User: The target is a DUF3048 C-terminal domain-containing protein from Nocardioides.

Target sequence: MGHRGRPPQGGKATSLTADFGNHSTSWQYQGGTYVNTNSYAAQGDQFPADSVLVMRVKVGDAGYRDPAGYPVPETKFEGTGAALLFHGGRVVRGTWEKDGLTGTIQLSTKDGELTVPAGHVWVELVPAVNGDVTFAK

Starting nanobody, numbered sequentially like the target: QVQLVETGGGLVQAGGSLRLSCATSGFTSNILSTGWYRQAPGKERELVASITSGGGTDYADSVKGRFTISRDNAKNTISLEMNSLKPDDTAVYYCNIIIVAGRFTTNWGQGTQVTVSS

Here is the predicted structure of the unmutated complex.
Amino acid sequence: MGHRGRPPQGGKATSLTADFGNHSTSWQYQGGTYVNTNSYAAQGDQFPADSVLVMRVKVGDAGYRDPAGYPVPETKFEGTGAALLFHGGRVVRGTWEKDGLTGTIQLSTKDGELTVPAGHVWVELVPAVNGDVTFAK
Amino acid sequence: QVQLVETGGGLVQAGGSLRLSCATSGFTSNILSTGWYRQAPGKERELVASITSGGGTDYADSVKGRFTISRDNAKNTISLEMNSLKPDDTAVYYCNIIIVAGRFTTNWGQGTQVTVSS
């Protein structure tokens, strides 16, 4: 009995790391939810998520510095970018698109609209340049 | 139902400061982004400042270094500290939130007037 022909791409993904360049966040799928495993995460911000949504976004230089003297980055929510939806120990690849300045965001795959399952969703906004998302079965 | 209520607007002299606050309710913690927009008479609504769920910010060029957006998840509020105000900052300021619950939705407050006199 062979497999039903479902492609292996976008398959099992029981852990992931979002790499923002200067820091990262890590998640482990445990018992139906994703648990953040970062030791330096703020106390009380480590609640389990039913889904983790990664959106690849453009990040630029704001043109000024923070009190510590570092350049302030800025995140732009216009146009389109790659998306990865982690749910149920699996990952689905897609695209996000923002419909103008005052519009909303649409998620899609090549097969149509992508909706986020019910429950708590943690959104990771990962720079499209110099950032990365990795995951393991 | 998602509700956004802005406060803190008013009349202020150029060079002065104001702090806008937006009380949010009617949703859970599935927030993508929050922000402030403004619309002056005869102009299109424009982004003033936004802050994402991950803490990333975006500011209009005209307000960089003068305005600061912050979010307090415990109080469900979004604030805009406005310093060194100019007459050109005169507008109705709108609070905005983008949440994900199945689909993304974009939600707006009623607006609060800020008037900066010269």
């Amino acid at each position: 009995m062979g497999h039903r022909g479902r492609p292996p791409q976008g398959g099992k993904a029981t852990s992931l790391t979002a790499d923002f360049g200067n820091h990262s966040t890590s998640w482990q799928y445990q018992g139906g939810t994703y648990v953040n495993t970062n030791s330096y995460a703020a106390q009380g911000d480590q609640f389990p998520a039913d889904s983790v949504l990664v959106m690849r976004v453009k990040v630029g230089d704001a043109g000024y510095r923070d009190p510590a003297g570092y350049p302030v980055p800025e995140t732009k929510f216009e146009g389109t970018g790659a998306a990865l939806l982690f749910h149920g120990g699996r990952v689905v690849r897609g695209t996000w698109e923002k419909d103008g300045l005052t519009g909303t965001i649409q998620l899609s795959t090549k097969d149509g609209e992508l909706t986020v399952p019910a429950g708590h969703v943690w959104v990771e906004l990962v720079p499209a340049v110099n950032g990365d998302v990795t995951f393991a079965k | 139902q998602v509700q956004l209520v802005e406060t803190g607007g008013g009349l202020v002299q150029a060079g002065g400061s104001l702090r806008l606050s937006c009380a949010t309710s009617g949703f859970t913690s599935n927030i993508l982004s929050t922000g402030w927009y403004r619309q002056a008479p005869g102009k299109e609504r424009e982004l003033v400042a936004s802050i994402t769920s991950g803490g990333g910010t975006d500011y209009a060029d005209s307000v960089k270094g003068r305005f600061t957006i912050s979010r307090d998840n415990a109080k469900n509020t979004i604030s805009l500290e406005m310093n060194s105000l100019k007459p050109d900052d005169t507008a109705v300021y709108y609070c905005n939130i983008i949440i994900v619950a199945g689909r993304f939705t974009t939600n707006w407050g009623q607006g609060t007037q800020v008037t900066v006199s010269s």

The structures and binding effects here, however plausible, are computed rather than measured.

The binder's T57, in CDR2, shares a backbone hydrogen bond with target T75. After T57G, does binding go down?

Reply: Yes, predicted binding goes down, so the starting nanobody remains the current lead. G57 pairs with the backbone of target P73 instead, and binder K64 loses target A62. Glycine's flexibility may let this stretch slip.

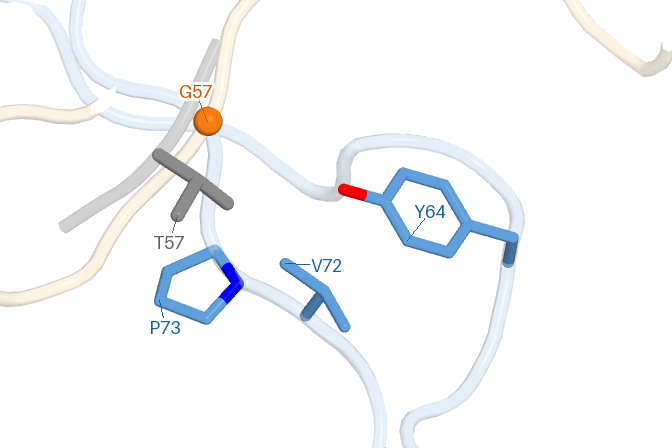
T57G beside target Y64, V72 and P73, with the old side chain gray, the new residue orange and the target blue. Dashes in these pictures mark polar contacts in a single prediction; the discussion ignores those that don't recur across predictions.

User: The binder's S29, in CDR1, only grazes target H120. What is your best estimate: does S29R strengthen, weaken or preserve binding?

Reply: It weakens it greatly, by this estimate. The mutant has no reliable placement on the target, and so faint an original contact does not explain why.

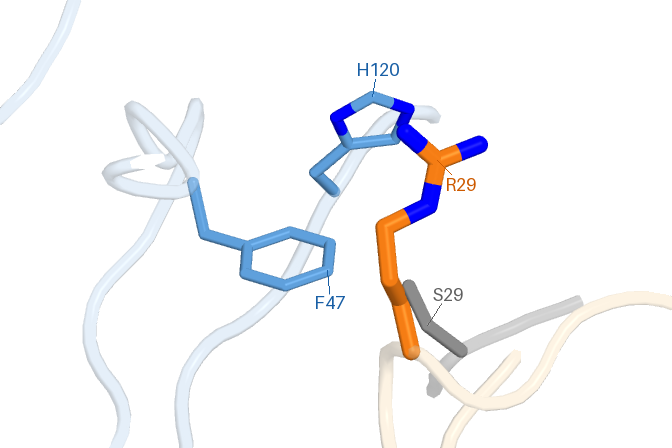
S29R with target F47 and H120.

User: The binder's F104, in CDR3, rests against target L53, I105 and L107, and its backbone hydrogen-bonds to target T104. Classify binding after F104L as increased, decreased or unchanged.

Reply: Increased, in the prediction, making this mutant the current lead. L104 keeps target I105 and L107, trades L53 for M55 and drops the hydrogen bond. The binder shifts, and its T28 takes over contacts with target G119, H120 and V121 from its N30. A smaller hydrophobic side chain may settle more easily into this nonpolar patch.

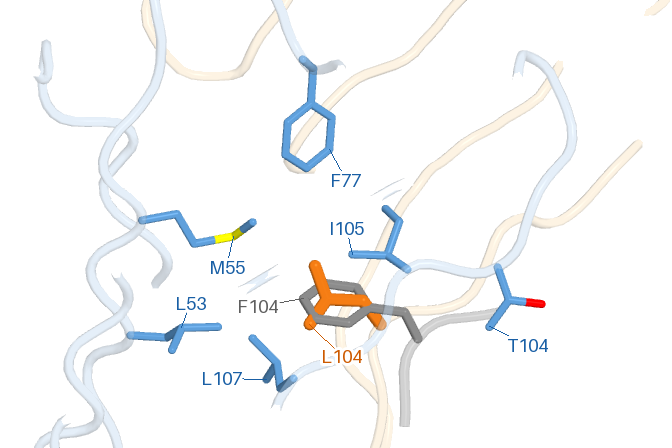
F104L among target L53, M55, F77, T104, I105 and L107.

User: The binder's G102, in CDR3, pairs backbone to backbone with target V116. Does G102R reduce affinity?

Reply: Yes, predicted affinity falls sharply, and no dependable complex emerges. In the current lead's orientation, the loop may struggle to fit a large side chain while keeping that bond.

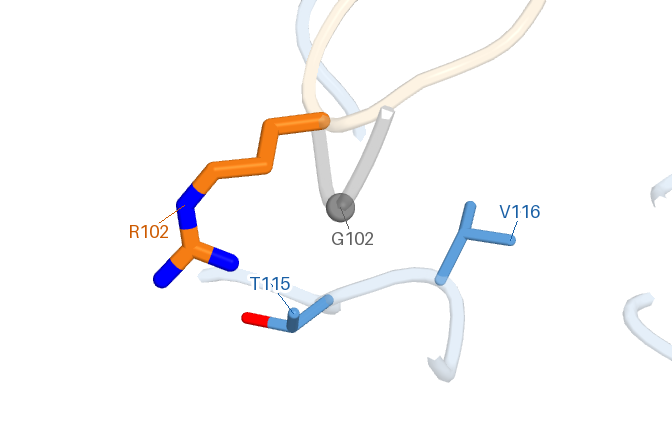
G102R next to target T115 and V116.

User: In the current lead, S29 lies against target V121. Before I order S29G, does it hurt binding?

Reply: Yes, binding is expected to suffer badly, with no clear docking arrangement. Since arginine also fares poorly, serine may help shape CDR1 in a way that neither a bulky nor a very flexible residue does.

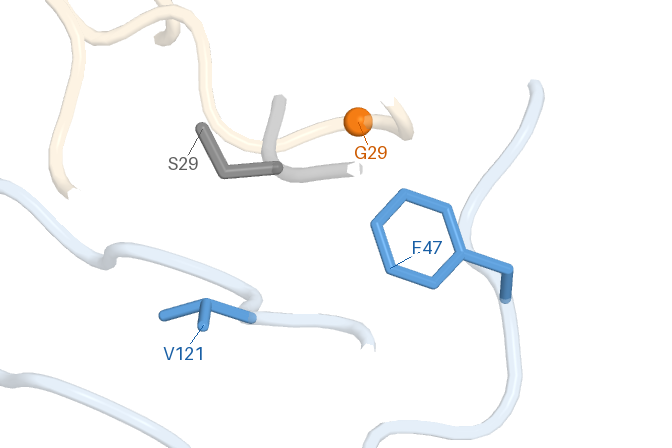
S29G overlaid on the earlier design's pose, with target F47 and V121.

User: The binder's G56, in CDR2, just brushes target P73. Does binding go down after G56L?

Reply: Yes, computed binding goes far down, and the binder's position becomes uncertain. The CDR2 turn may need glycine's backbone freedom or lack room for leucine.

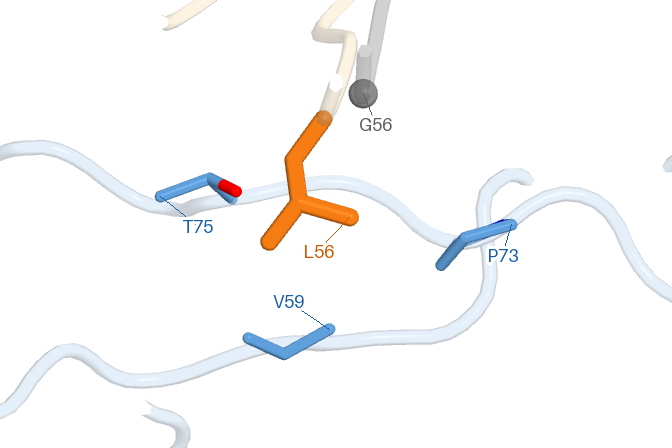
G56L near target V59, P73 and T75.

User: In the current lead, T57 hydrogen-bonds to target Y64. Would you estimate that T57P strengthens, weakens or preserves binding?

Reply: It weakens it severely, by this prediction. P57 makes no lasting target contact, and the binder shifts. Its T28 loses target G119, H120 and V121, although its N30 gains contacts with target V121 and its L32 with target M55. Proline lacks both a hydroxyl and a backbone NH, which probably makes it a poor partner here.

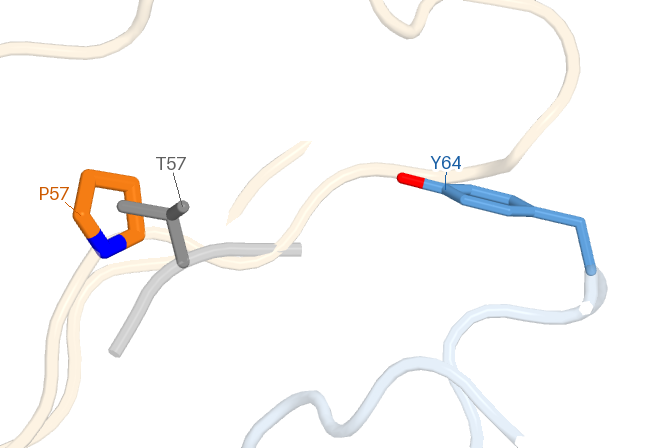
T57P beside target Y64.

User: T57R replaces that same partner of target Y64. Is binding increased, decreased or unchanged?

Reply: Decreased, as modelled. R57 gives up target Y64, leans on V72 and pairs with the P73 backbone. With three different replacements falling short, threonine's compact, strand-favoring shape and hydroxyl seem suited to this position.

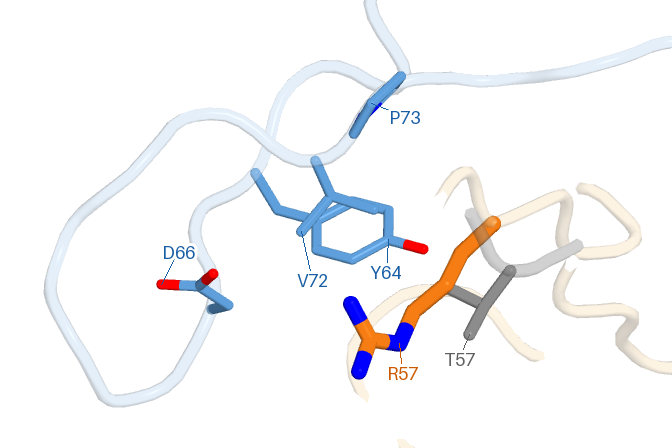
T57R with target Y64, D66, V72 and P73.

User: Back at binder G102, the backbone partner of target V116, does G102F reduce affinity?

Reply: Yes, predicted affinity drops steeply, leaving no trustworthy bound structure. As with arginine, bulk here seems hard to accommodate in the current lead.

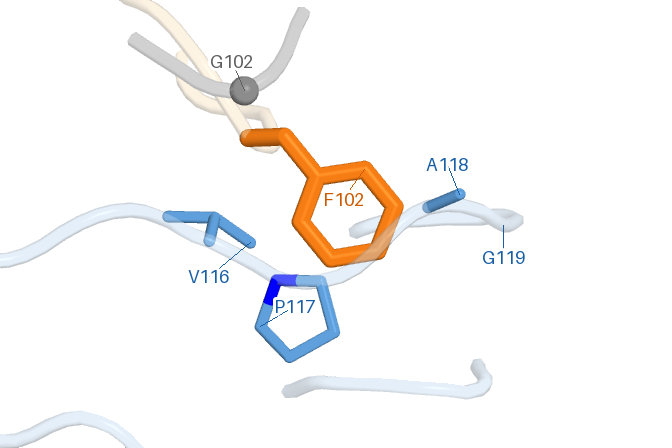
G102F superimposed on the earlier design's pose, with target V116, P117, A118 and G119.

User: The binder's N30, in CDR1, touches target F47, W122 and V123 and hydrogen-bonds to the V121 and V123 backbones. Before N30Q goes on my order sheet, does it hurt binding?

Reply: Yes, modelled binding suffers heavily, and the mutant finds no convincing fit. Glutamine keeps the amide but adds a carbon, which may put it out of register with the target backbone.

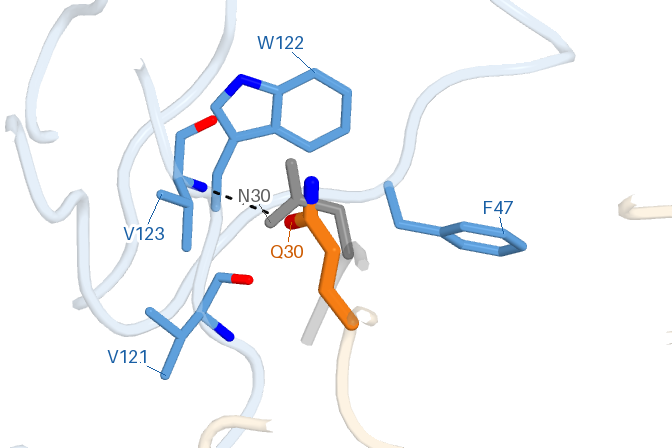
N30Q among target F47, V121, W122 and V123.

User: The binder's T52, in CDR2, sits against target T75. After T52F, does binding go down?

Reply: No, predicted binding goes up instead, and T52F joins F104L in the current lead. F52 keeps target T75 and reaches F77 and L125, probably covering that hydrophobic surface better than threonine. The binder shifts: its L32 meets target M55, its L47 meets target L101, and its S53 bonds to the target V123 backbone, while its T28 releases target H120 and V121.

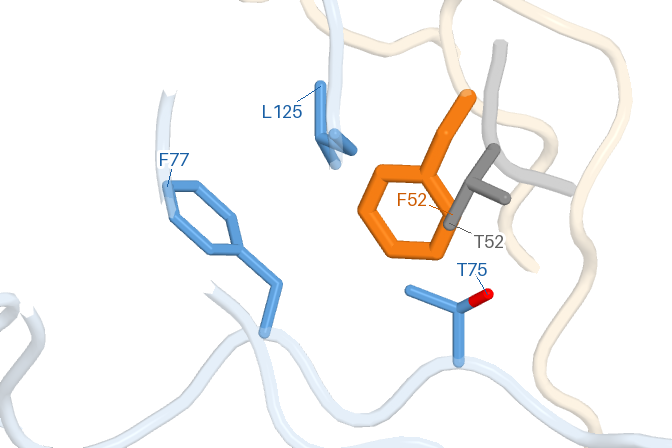
T52F with target T75, F77 and L125.

User: The binder's L32, in CDR1, nestles against target M55 and F77. By your best estimate, does L32K strengthen, weaken or preserve binding?

Reply: It weakens it drastically, by this estimate, with no well-defined complex. The likely cost is burying a charge among nonpolar side chains.

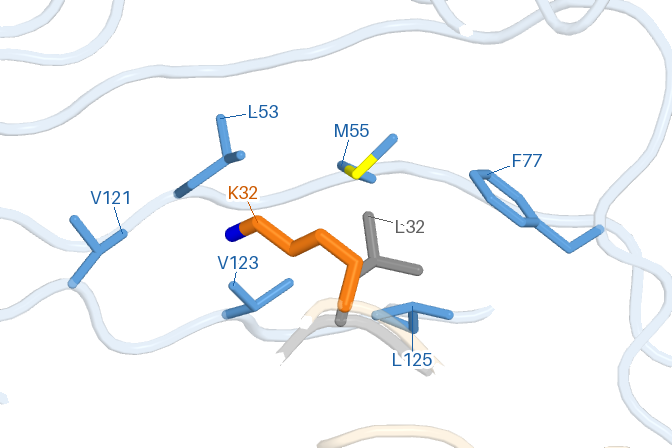
L32K laid onto the earlier design's pose, with target L53, M55, F77, V121, V123 and L125.

User: The binder's G102 still pairs with the backbone of target V116. Classify binding after G102R in the current lead as increased, decreased or unchanged.

Reply: About unchanged, in the prediction, so the mutation is not kept. R102 preserves the backbone bond, and binder V100 gains target L53. Only T52F separates this mutant from the earlier G102R, so the extra anchoring or altered orientation probably makes arginine tolerable.

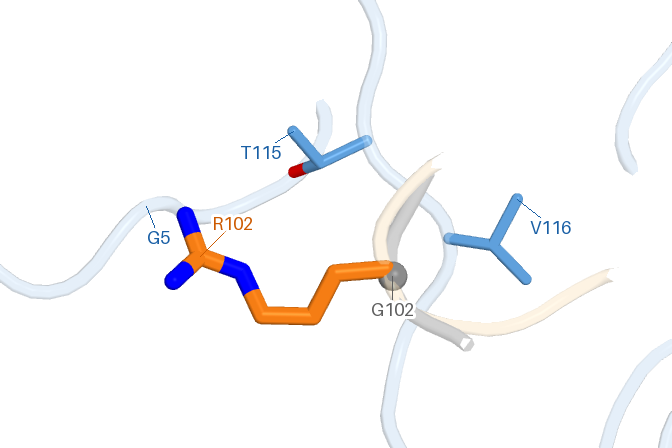
G102R near target G5, T115 and V116.

User: The binder's F52 covers target T75, F77 and L125. Does F52D reduce affinity?

Reply: Yes, computed affinity decreases greatly. D52 touches and hydrogen-bonds to target T75 but abandons F77 and L125. Binder L32, S53 and T57 lose their links to target M55, V123 and T75, respectively, though binder T28 regains target H120 and V121. New polar bonds apparently cannot replace the hydrophobic cover.

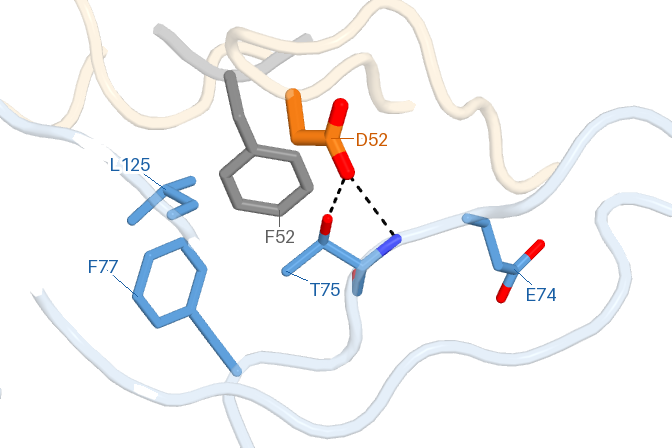
F52D with target E74, T75, F77 and L125.

User: The binder's D58, in CDR2, forms a salt bridge with target K76 but lies near the like-charged E74. Before I order D58Q, does it hurt binding?

Reply: No, it is predicted to be essentially neutral, and the current lead keeps D58. Q58 touches target E74 and T75 and bonds to the F77 backbone, while binder K64 gains target A62. These contacts and the relief from repulsion may offset the lost salt bridge.

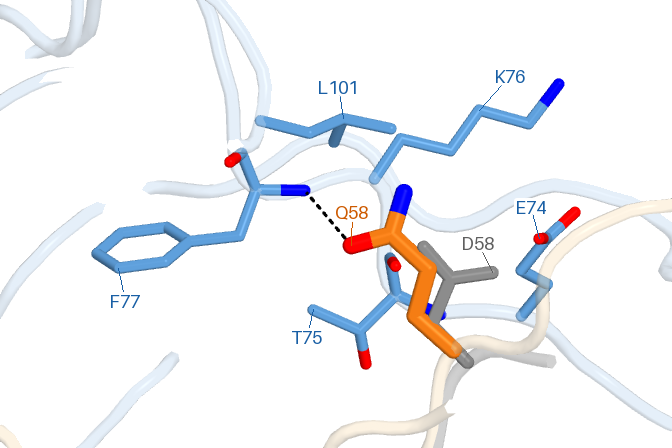
D58Q among target E74, T75, K76, F77 and L101.

User: The binder's L104 is tucked against target M55, I105 and L107. Does binding go down with L104W?

Reply: Yes, predicted binding goes down steeply, and the mutant has no settled place on the target. Leucine also outperforms phenylalanine here, which suggests that this patch has limited room and that tryptophan's double ring overfills it.

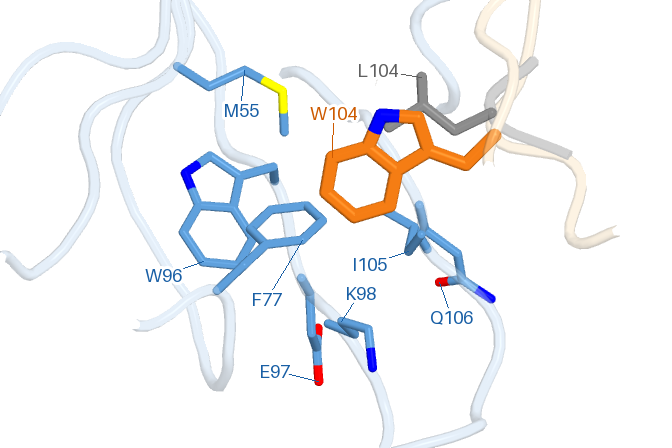
L104W overlaid on the earlier design's pose, with target M55, F77, W96, E97, K98, I105 and Q106.

User: The binder's Y59, in CDR2, hardly reaches target E74. What is your best estimate: does Y59S strengthen, weaken or preserve binding?

Reply: It strengthens it, by this estimate, and Y59S enters the current lead. The S59 backbone hydrogen-bonds to target E74, and binder K64 gains contact with target A62, while binder L47 leaves target L101. Because the new bond uses the backbone, removing the ring may simply allow a closer approach.

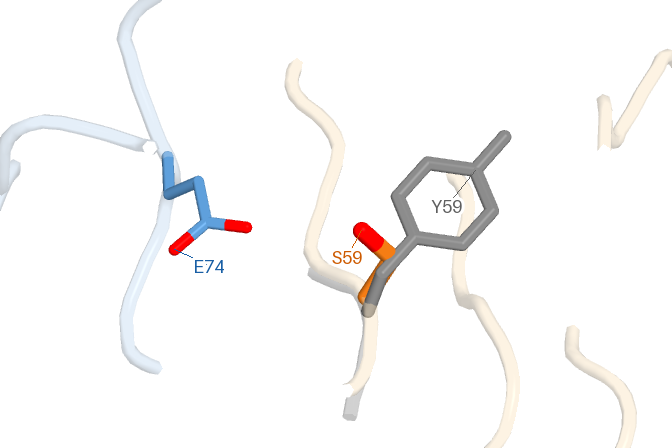
Y59S beside target E74.

User: With S59 in place, binder G102 keeps its backbone bond to target V116. Classify binding after G102R in this setting as increased, decreased or unchanged.

Reply: About unchanged, as modelled, so the current lead keeps glycine. R102 holds the same bond, and binder V100 gains target L53 and V123 without a clear benefit. Arginine again seems tolerable with F52 present, perhaps because the bond to target V116 needs only the backbone.

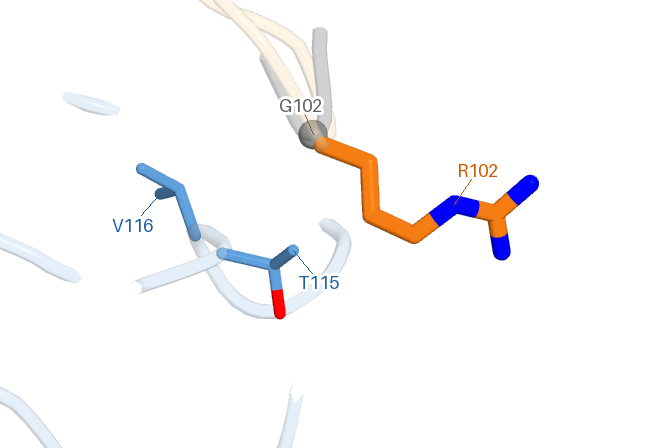
G102R with target T115 and V116.

User: Which design comes out best overall?

Reply: The nanobody carrying T52F, Y59S and F104L. It is predicted to bind far better than the starting one, and its interface is modelled with confidence.

Final sequence: QVQLVETGGGLVQAGGSLRLSCATSGFTSNILSTGWYRQAPGKERELVASIFSGGGTDSADSVKGRFTISRDNAKNTISLEMNSLKPDDTAVYYCNIIIVAGRLTTNWGQGTQVTVSS

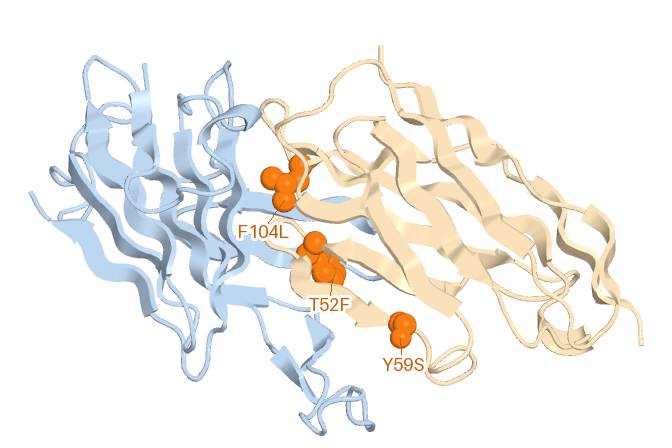
The whole final complex, with the target pale blue, the binder pale orange and the side chains changed by T52F, Y59S and F104L as orange spheres.

User: What does this target want from a binder?

Reply: The predictions favor well-sized hydrophobic side chains over the target's nonpolar surface. Binder L32 covers target M55, F77, V123 and L125, an aromatic ring at binder position 52 spans target T75, F77 and L125, and a medium-sized leucine at binder position 104 fits against target M55, I105 and L107.

Around that core, they favor compact residues whose hydrogen bonds involve a backbone: binder N30 with target G119 and V121, binder S53 with target V123, binder T57 with target T75, binder S59 with target E74, and binder G102 with target V116. Binder D58, K64 and R103 add modelled salt bridges to target K76, E74 and E113, respectively, though glutamine serves about as well at position 58.

On the binder, the predictions argue against a charge at 32 or 52, large rings at 104, a longer amide at 30, and replacing S29, G56 or T57. Glycine remains the safest choice at 102, where arginine is tolerated only in designs carrying F52 and brings no predicted gain.